Changes to an antibody Fv against an acyl carrier protein

The target was acyl carrier protein from a Syntrophomonadaceae bacterium.

Target sequence: MREKKSTLINVIREMVAEVLEIQLSTVSLDSRFGKDLKEDSLAVTEILLQLEEKYGIDIPEDTAQDIGTVRDLVEYMEKRFKEG

Starting Fv, numbered sequentially along each chain: VH: EVQLQQSGPELVKPGASVKISCKASGYTSTYYIVNWMKQSPEKSLEWIGEISSGRGSTTDNQKFKAKATLTVDKSSSTAYMQLKSLTSEDSAVYYCARLRLRYWGQGTSVTVSS VL: DIVLTQSPASLAVSLGQRATISCRASESVKFFRFNLMQWYQQKPGQPPKVLIYAASNLESGVPARFSGSGSGTDFSLNIHPVEEDDIAMYFCQQNNLLPLTFGGGTKLEIK

Co-folded model of the target and the binder:
Amino acid sequence: MREKKSTLINVIREMVAEVLEIQLSTVSLDSRFGKDLKEDSLAVTEILLQLEEKYGIDIPEDTAQDIGTVRDLVEYMEKRFKEG
Amino acid sequence: EVQLQQSGPELVKPGASVKISCKASGYTSTYYIVNWMKQSPEKSLEWIGEISSGRGSTTDNQKFKAKATLTVDKSSSTAYMQLKSLTSEDSAVYYCARLRLRYWGQGTSVTVSS
Amino acid sequence: DIVLTQSPASLAVSLGQRATISCRASESVKFFRFNLMQWYQQKPGQPPKVLIYAASNLESGVPARFSGSGSGTDFSLNIHPVEEDDIAMYFCQQNNLLPLTFGGGTKLEIK
Repeated sequence: MREKKSTLINVIREMVAEVLEIQLSTVSLDSRFGKDLKEDSLAVTEILLQLEEKYGIDIPEDTAQDIGTVRDLVEYMEKRFKEG
Repeated sequence: EVQLQQSGPELVKPGASVKISCKASGYTSTYYIVNWMKQSPEKSLEWIGEISSGRGSTTDNQKFKAKATLTVDKSSSTAYMQLKSLTSEDSAVYYCARLRLRYWGQGTSVTVSS
Repeated sequence: DIVLTQSPASLAVSLGQRATISCRASESVKFFRFNLMQWYQQKPGQPPKVLIYAASNLESGVPARFSGSGSGTDFSLNIHPVEEDDIAMYFCQQNNLLPLTFGGGTKLEIK
């Protein structure tokens, strides 16, 4: 249940674009939730929920408060794949 | 802002199939997720599943996996749900919704009668 | 599946008074710092309309007389003061665990 980093980046960018209903080209690794991506406070939690479903993992309760950018989310998932 | 228009009412016989459409009007992204819900008089709303426009992948409520097939036509911003092998228990109003269930279509009534 | 139990099933309230609708989840709907519980209003012949998201956040364009509270498994929708336009069905809905689930609904009437 692991993916290569480049595939993971594309999966996450597409999820972000779909959850926010914005163009994929506007979603970069340095895009900030709530600032650059101008979305409500639930965007990250919805994206994390979709990642849990896709990869069959359980994401710890306090993880979302450390995720401010798309890059942060990619790095969190990479860490989880190494641990599991 | 986003307005979702669903196809009209369906009156069909048991065993038939129907295909309900859900079309966005106005300018919208080509990246979105469409959710489908069933509402019958005897039950609350039930989530059928969702489909992503970008990946084309679906996540289904297991209750509806054999009943409903979800598809999307990105070029027309139209989502579809096909319901097959209809019985009277499938008679309900069906809704599509987008943007984390913020925008809902007007509903499509499906009536299955002999 | 997370089961959502609403109470009461039906509620009659005088104009200007307070209506309180309860929703209890069979397991926590807290995901990180968010309580993933929404409230919807549905009038006859219309689709549901979101009122409250993440337990306590008022959706844009919804009157301030609607409010939500609660955490974990116990949630409330409060309407004060009740107006004639509030005659409708009200549903809670969670998105902490798939499948997404809805409460059974509460019918609000004016007495």

All structures and binding effects described here were predicted by a model, and none was measured in an experiment.

The first candidate combined heavy Y31→S with light R33→G, and it ranked worse than the starting design, which remained the template. Heavy Y31, in CDR-H1, had rested against target A17, E18 and L24, while light R33 in CDR-L1 only grazed target E61, A64 and Q65. The new complex could not be modelled reliably, so the cause was uncertain, although the tyrosine had more contact to lose.

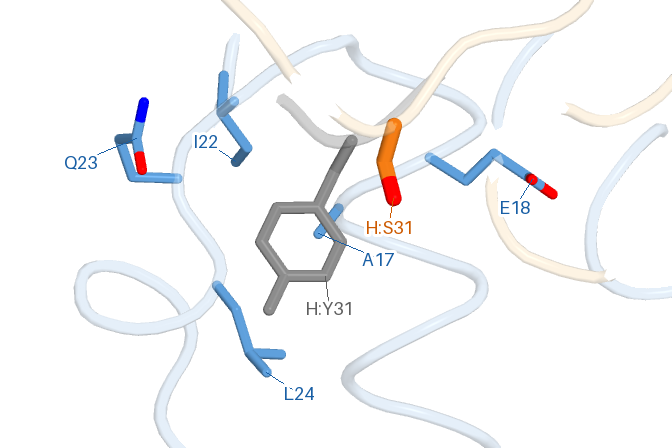
Heavy Y31→S, with the old side chain in gray, the new one in orange, and target residues including A17, E18 and L24 in blue. Here and below, any dashes link polar atoms that lie close in one sampled model; some don't hold up in repeat predictions, and the text doesn't count them.

Heavy R55→Y, in CDR-H2, gave a large predicted loss. The arginine had formed a salt bridge with target E18, and its backbone had hydrogen-bonded to the same residue. No dependable pose emerged, but tyrosine lacks the charge, which suggested that this acidic helix favored a basic partner.

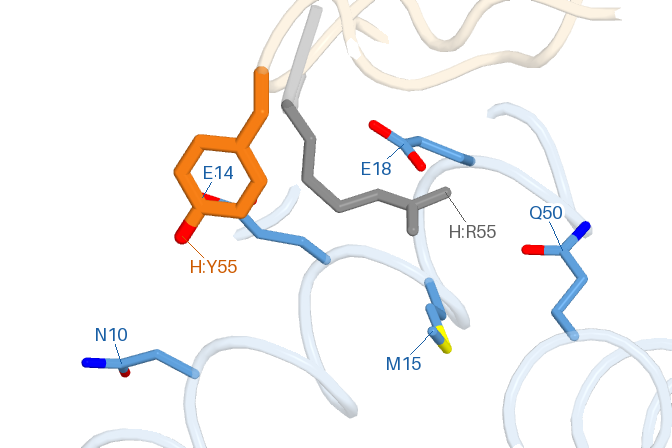
Heavy R55→Y laid onto the template's pose, near target E14, M15 and E18.

With heavy R102→I in CDR-H3, computed binding went up, and this candidate became the template. The arginine's salt bridge to target D40 disappeared, and the isoleucine made no lasting contact. Elsewhere, light R33 gained a hydrogen bond to target S41. The Fv may have settled differently, but the local contacts did not explain the gain.

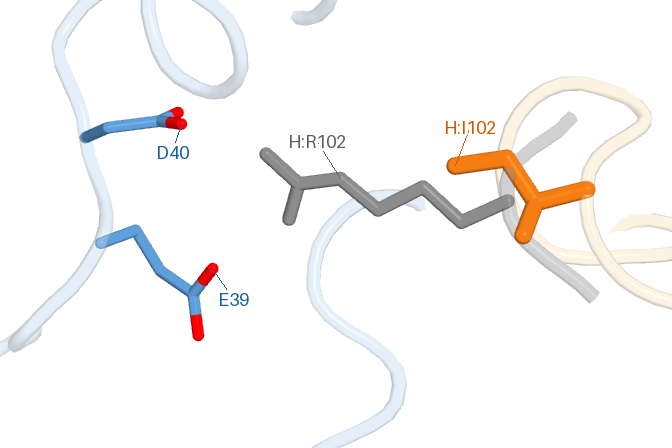
Heavy R102→I beside target E39 and D40.

The next candidate carried heavy Y27→T, heavy Y31→F, light F34→Y and light L97→F, and it ranked far worse than the new template. Heavy Y31 had packed against target A17, E18 and L24, and light F34 against target S41, L42 and T45, whereas the others had little or no contact. Altering the packed rings was a plausible cause, but there was no trustworthy pose and the changes could not be separated.

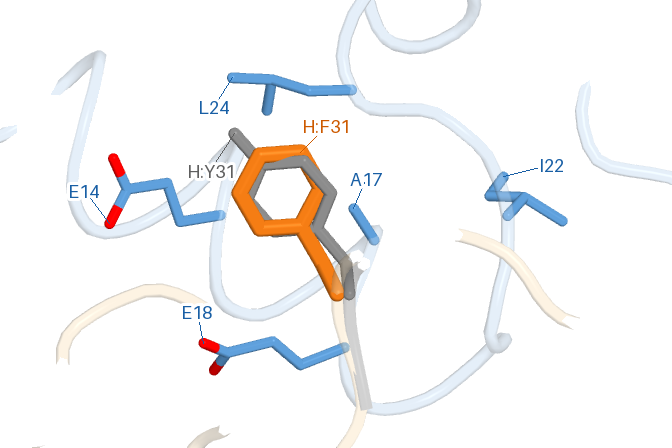
Heavy Y31→F overlaid on the template's pose, with target A17, E18 and L24.

Heavy Y31→S on its own was expected to give a much weaker binder. The model could not place this Fv with confidence. Serine is small and polar, and it probably failed to replace the nonpolar surface that the ring had laid over target A17, E18 and L24.

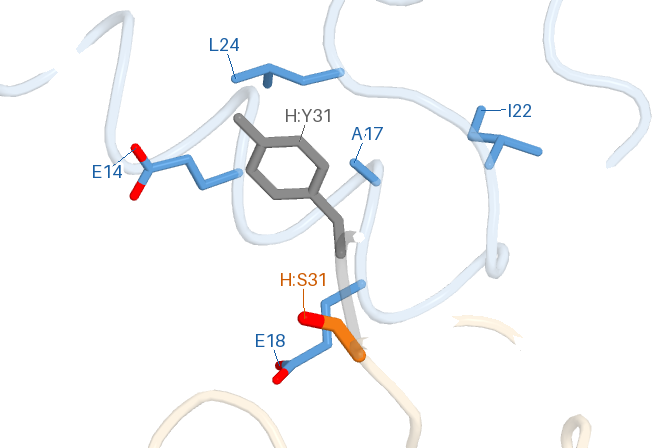
Heavy Y31→S facing target A17, E18, I22 and L24.

Pairing heavy Y32→L with heavy R55→F sent computed binding sharply down. In this template, heavy Y32 lay against target E21, and the salt bridge from heavy R55 went to target E14. Phenylalanine could not form that bridge, and leucine changed the shape presented to target E21. Either might have mattered, and there was no reliable pose to examine.

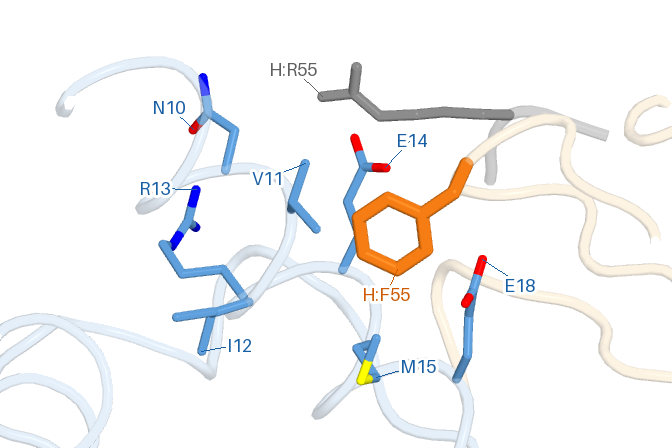
Heavy R55→F superimposed on the template's pose, near target E14, M15 and E18.

Heavy R55→S also ranked far worse, and its binding geometry was left unresolved. Since a small serine fared poorly just as tyrosine had, excess bulk was unlikely to be the common problem. The simpler inference was that the position needed arginine's reach and positive charge, here directed at target E14.

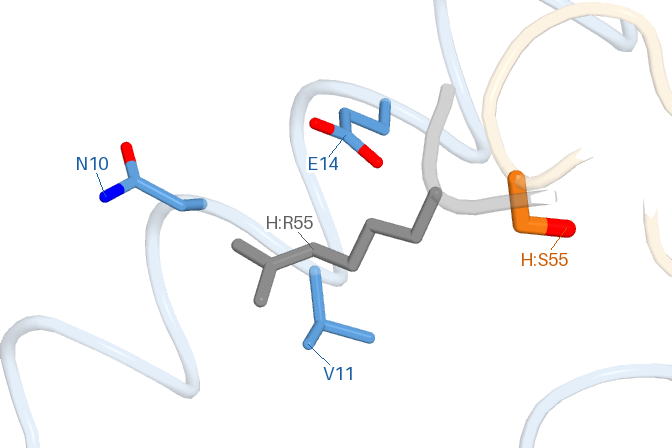
Heavy R55→S alongside target N10, V11 and E14.

The candidate with heavy Y32→H and light F34→Y was expected to be a far weaker binder and could not be positioned reliably. Histidine offered target E21 a smaller ring, while tyrosine added a hydroxyl where light F34 had met target S41, L42 and T45. Both positions had appeared in earlier losses, but neither had been changed alone.

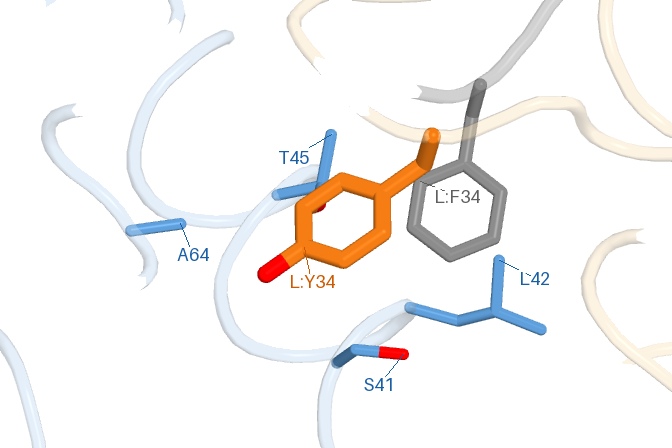
Light F34→Y among target S41, L42 and T45.

Heavy S29→N, heavy Y32→K, heavy S53→E and light A54→F together produced a large predicted loss. Heavy S29 had hydrogen-bonded to the backbone of target I22 and, like heavy Y32, touched target E21. Heavy S53 had just reached target E18, and light A54 had sat against target L42. No convincing complex emerged. Crowding at the small positions was possible, as was repulsion between the new glutamate and target E18.

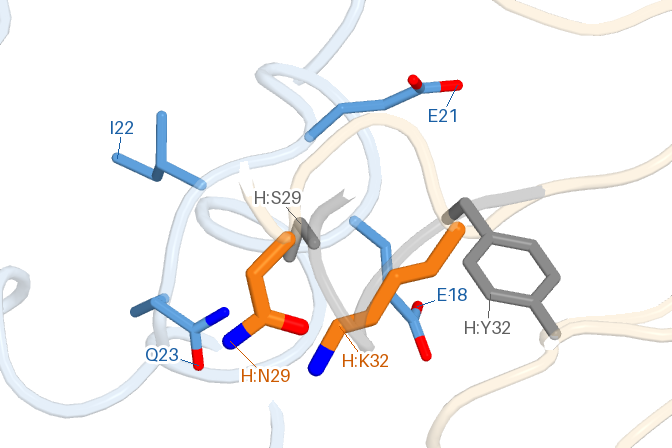
Heavy S29→N and Y32→K laid onto the template's pose, near target E21 and I22.

With heavy R100→Y and light L97→Q, computed binding fell steeply. Heavy R100 had lain against target E46, whereas light L97 had no persistent partner. Losing a positive charge beside that glutamate seemed the likelier cause, though the pose was too uncertain to confirm it.

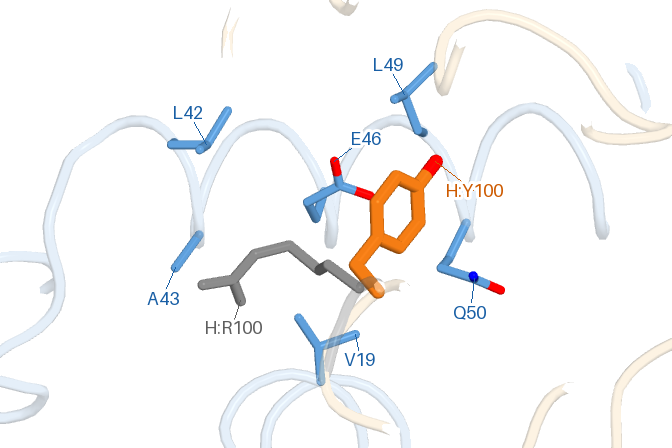
Heavy R100→Y overlaid on the template's pose, with target V19, L42 and E46.

Heavy Y27→D with light L97→F ranked far worse and yielded no credible pose. The tyrosine had only brushed target E21 and I22, and the leucine had no regular contact, so lost packing explained little. An aspartate near target E21 might have been repelled, or the loop might have changed shape.

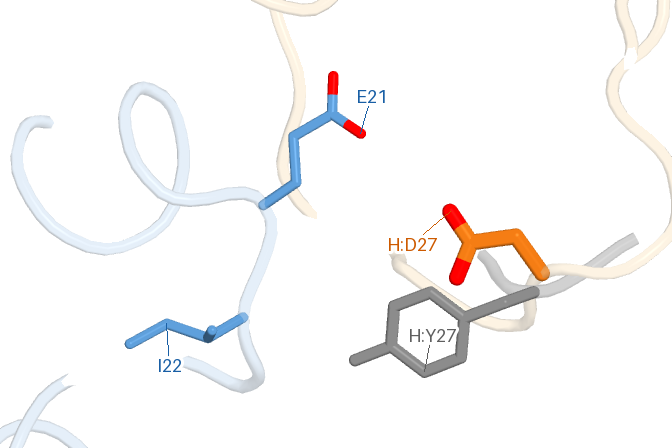
Heavy Y27→D near target E21 and I22.

Heavy S52→R and light F32→L brought a predicted gain, and both entered the template. The serine had scarcely reached target E18, whereas the arginine packed against it, formed a salt bridge with it and hydrogen-bonded to target Q50. Light L32 kept the phenylalanine's contacts with target L48, I59 and E61, gave up P60 and A64, and added T45. The new charge pair was an attractive explanation, but neither change was tested alone.

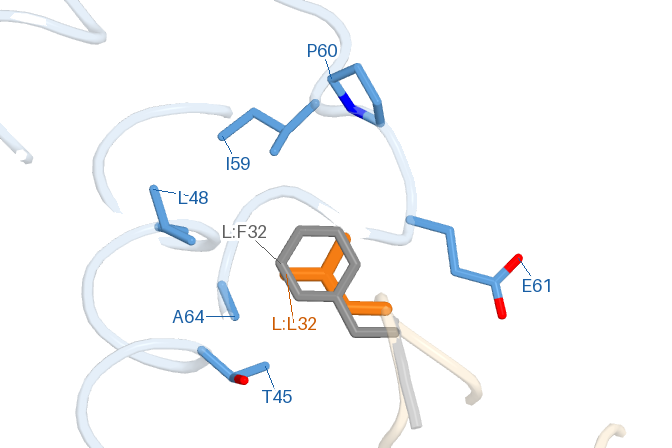
Light F32→L among target T45, L48, I59 and E61.

A candidate bearing heavy S29→D, heavy R98→S, light N95→T and light L98→R was expected to bind much more weakly. It removed the arginine that bridged to target E21 and put an aspartate beside that same glutamate, probably an unfavorable combination. Light L98 had packed against target E53 and light N95 had skimmed target L49. With no dependable pose, the blame could not be divided.

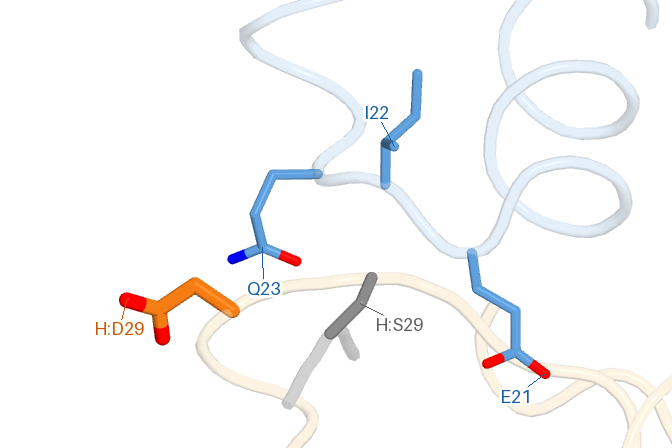
Heavy S29→D superimposed on the template's pose, beside target E21, I22 and Q23.

Heavy G54→V, heavy L99→R, light N96→L and light L98→K together ranked better, giving a new template. Heavy V54 kept the backbone hydrogen bond to target E18 and added packing against target E14 and E18. Heavy R99 still lay against target E21, but exchanged a hydrogen bond to it for one to the backbone of target L20 and a salt bridge with target E39. Light L96 settled onto target L49, which the asparagine had hardly touched, and light K98 replaced packing against target E53 with a salt bridge. Heavy Y31 and I33 gained contact with target I22 and V19, respectively, while heavy R55 lost its packing against target E14. Both charge pairing and nonpolar contact plausibly contributed.

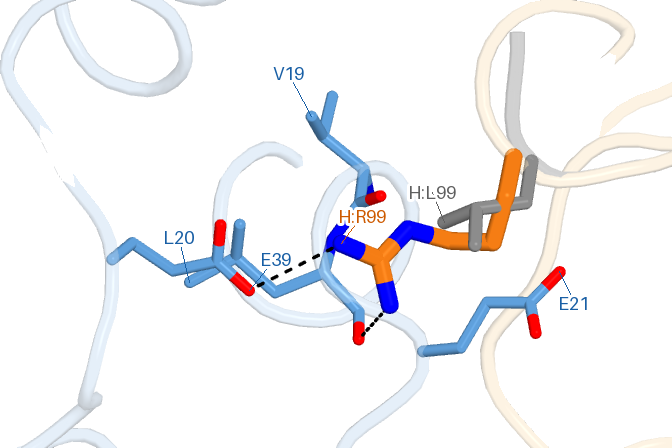
Heavy L99→R with target L20, E21 and E39.

Light R33→G left computed binding about the same and was not kept. The arginine by now only grazed target E61, and the glycine made a backbone hydrogen bond to it. The side chain appeared dispensable in this template.

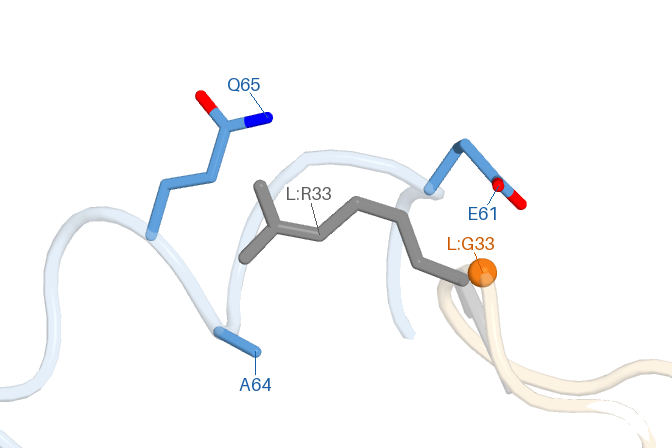
Light R33→G near target E61, A64 and Q65.

Light L36→V gave a predicted loss. The leucine had lightly touched target L42 and L49, and the shorter valine had no consistent contact. Heavy Y31 also lost target I22, heavy V54 lost target E14, and heavy R99 lost its hydrogen bond to target L20. Those distant effects suggested that the leucine helped position the Fv.

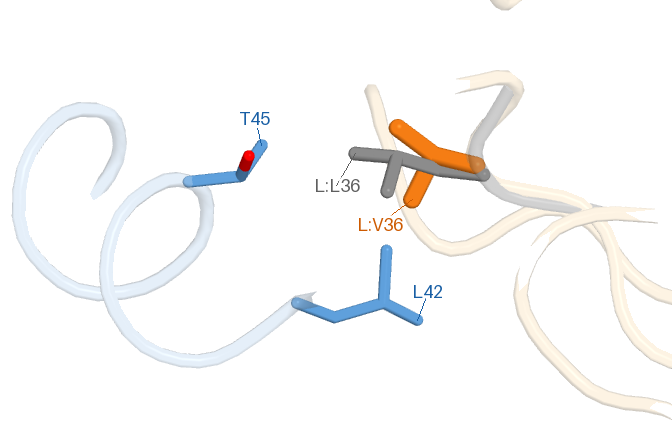
Light L36→V near target L42 and T45, with the template laid onto the new pose.

Heavy Y31→P with light Y53→K ranked about level, so the template stood. Proline retained contact with target A17 and E18 but not I22, Q23 or L24, and the framework lysine lost the tyrosine's contact with target L42. Heavy S29 lost packing against target I22, and heavy R99 its bond to target L20. Heavy T30, however, came against target E21, I22 and Q23. That rearrangement and proline's nonpolar ring may have compensated where serine, in an earlier template, could not.

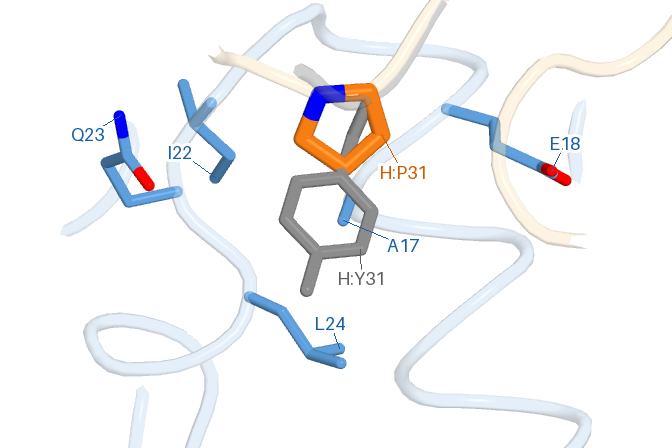
Heavy Y31→P facing target A17, E18, I22 and L24.

Heavy Y27→N and light L32→I made no appreciable difference to predicted binding and were not retained. The asparagine hydrogen-bonded to the backbone of target E21, and the isoleucine added target L48 to the leucine's contacts with T45, I59 and E61. Heavy I33 meanwhile lost target V19, perhaps offsetting those additions.

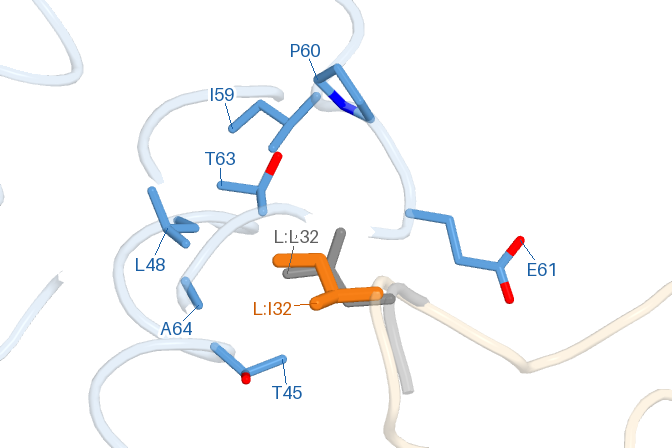
Light L32→I among target T45, L48, I59 and E61.

The best design carried heavy S52→R, G54→V, L99→R and R102→I with light F32→L, N96→L and L98→K. It ranked far better than the start, and its interface was predicted with confidence.

Final Fv: VH: EVQLQQSGPELVKPGASVKISCKASGYTSTYYIVNWMKQSPEKSLEWIGEIRSVRGSTTDNQKFKAKATLTVDKSSSTAYMQLKSLTSEDSAVYYCARRRLIYWGQGTSVTVSS VL: DIVLTQSPASLAVSLGQRATISCRASESVKFLRFNLMQWYQQKPGQPPKVLIYAASNLESGVPARFSGSGSGTDFSLNIHPVEEDDIAMYFCQQNLLKPLTFGGGTKLEIK

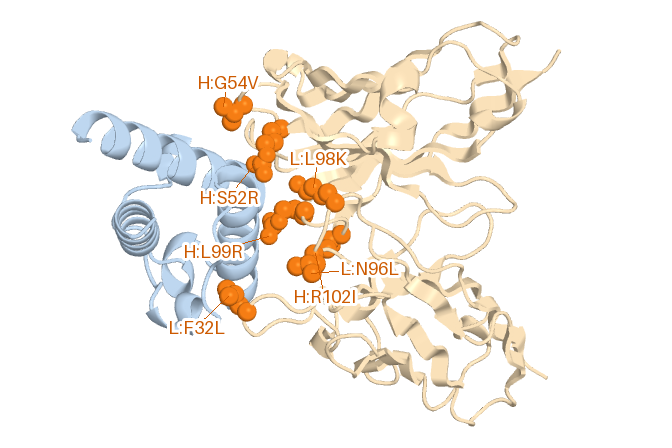
The whole final complex, with the target pale blue, the Fv pale orange and side chains that differ from the start as orange spheres.

Overall, the predictions favored long basic side chains matched to particular target glutamates. Heavy R52, R55, R98, R99 and R100 paired with target E18, E14, E21, E39 and E46, respectively, and light K30 and K98 with target E61 and E53. The evidence was clearest for heavy R55. Charge was not favored everywhere, since isoleucine ranked above arginine at heavy position 102.

The predictions also favored nonpolar packing, with light F31, L32, F34 and L96 over the target patch around L42, T45, L48, L49 and I59. Heavy Y31, Y32, I33 and V54 covered the target stretch from E14 to L24, where the small heavy S29 supplied a hydrogen bond. The clearest things to avoid were serine at heavy position 31, loss of charge at heavy 55 and shortening light L36. Acidic residues near target E18 and E21, replacements of heavy Y32 and tyrosine at light 34 also looked unfavorable, though they were seen only in combination with other changes.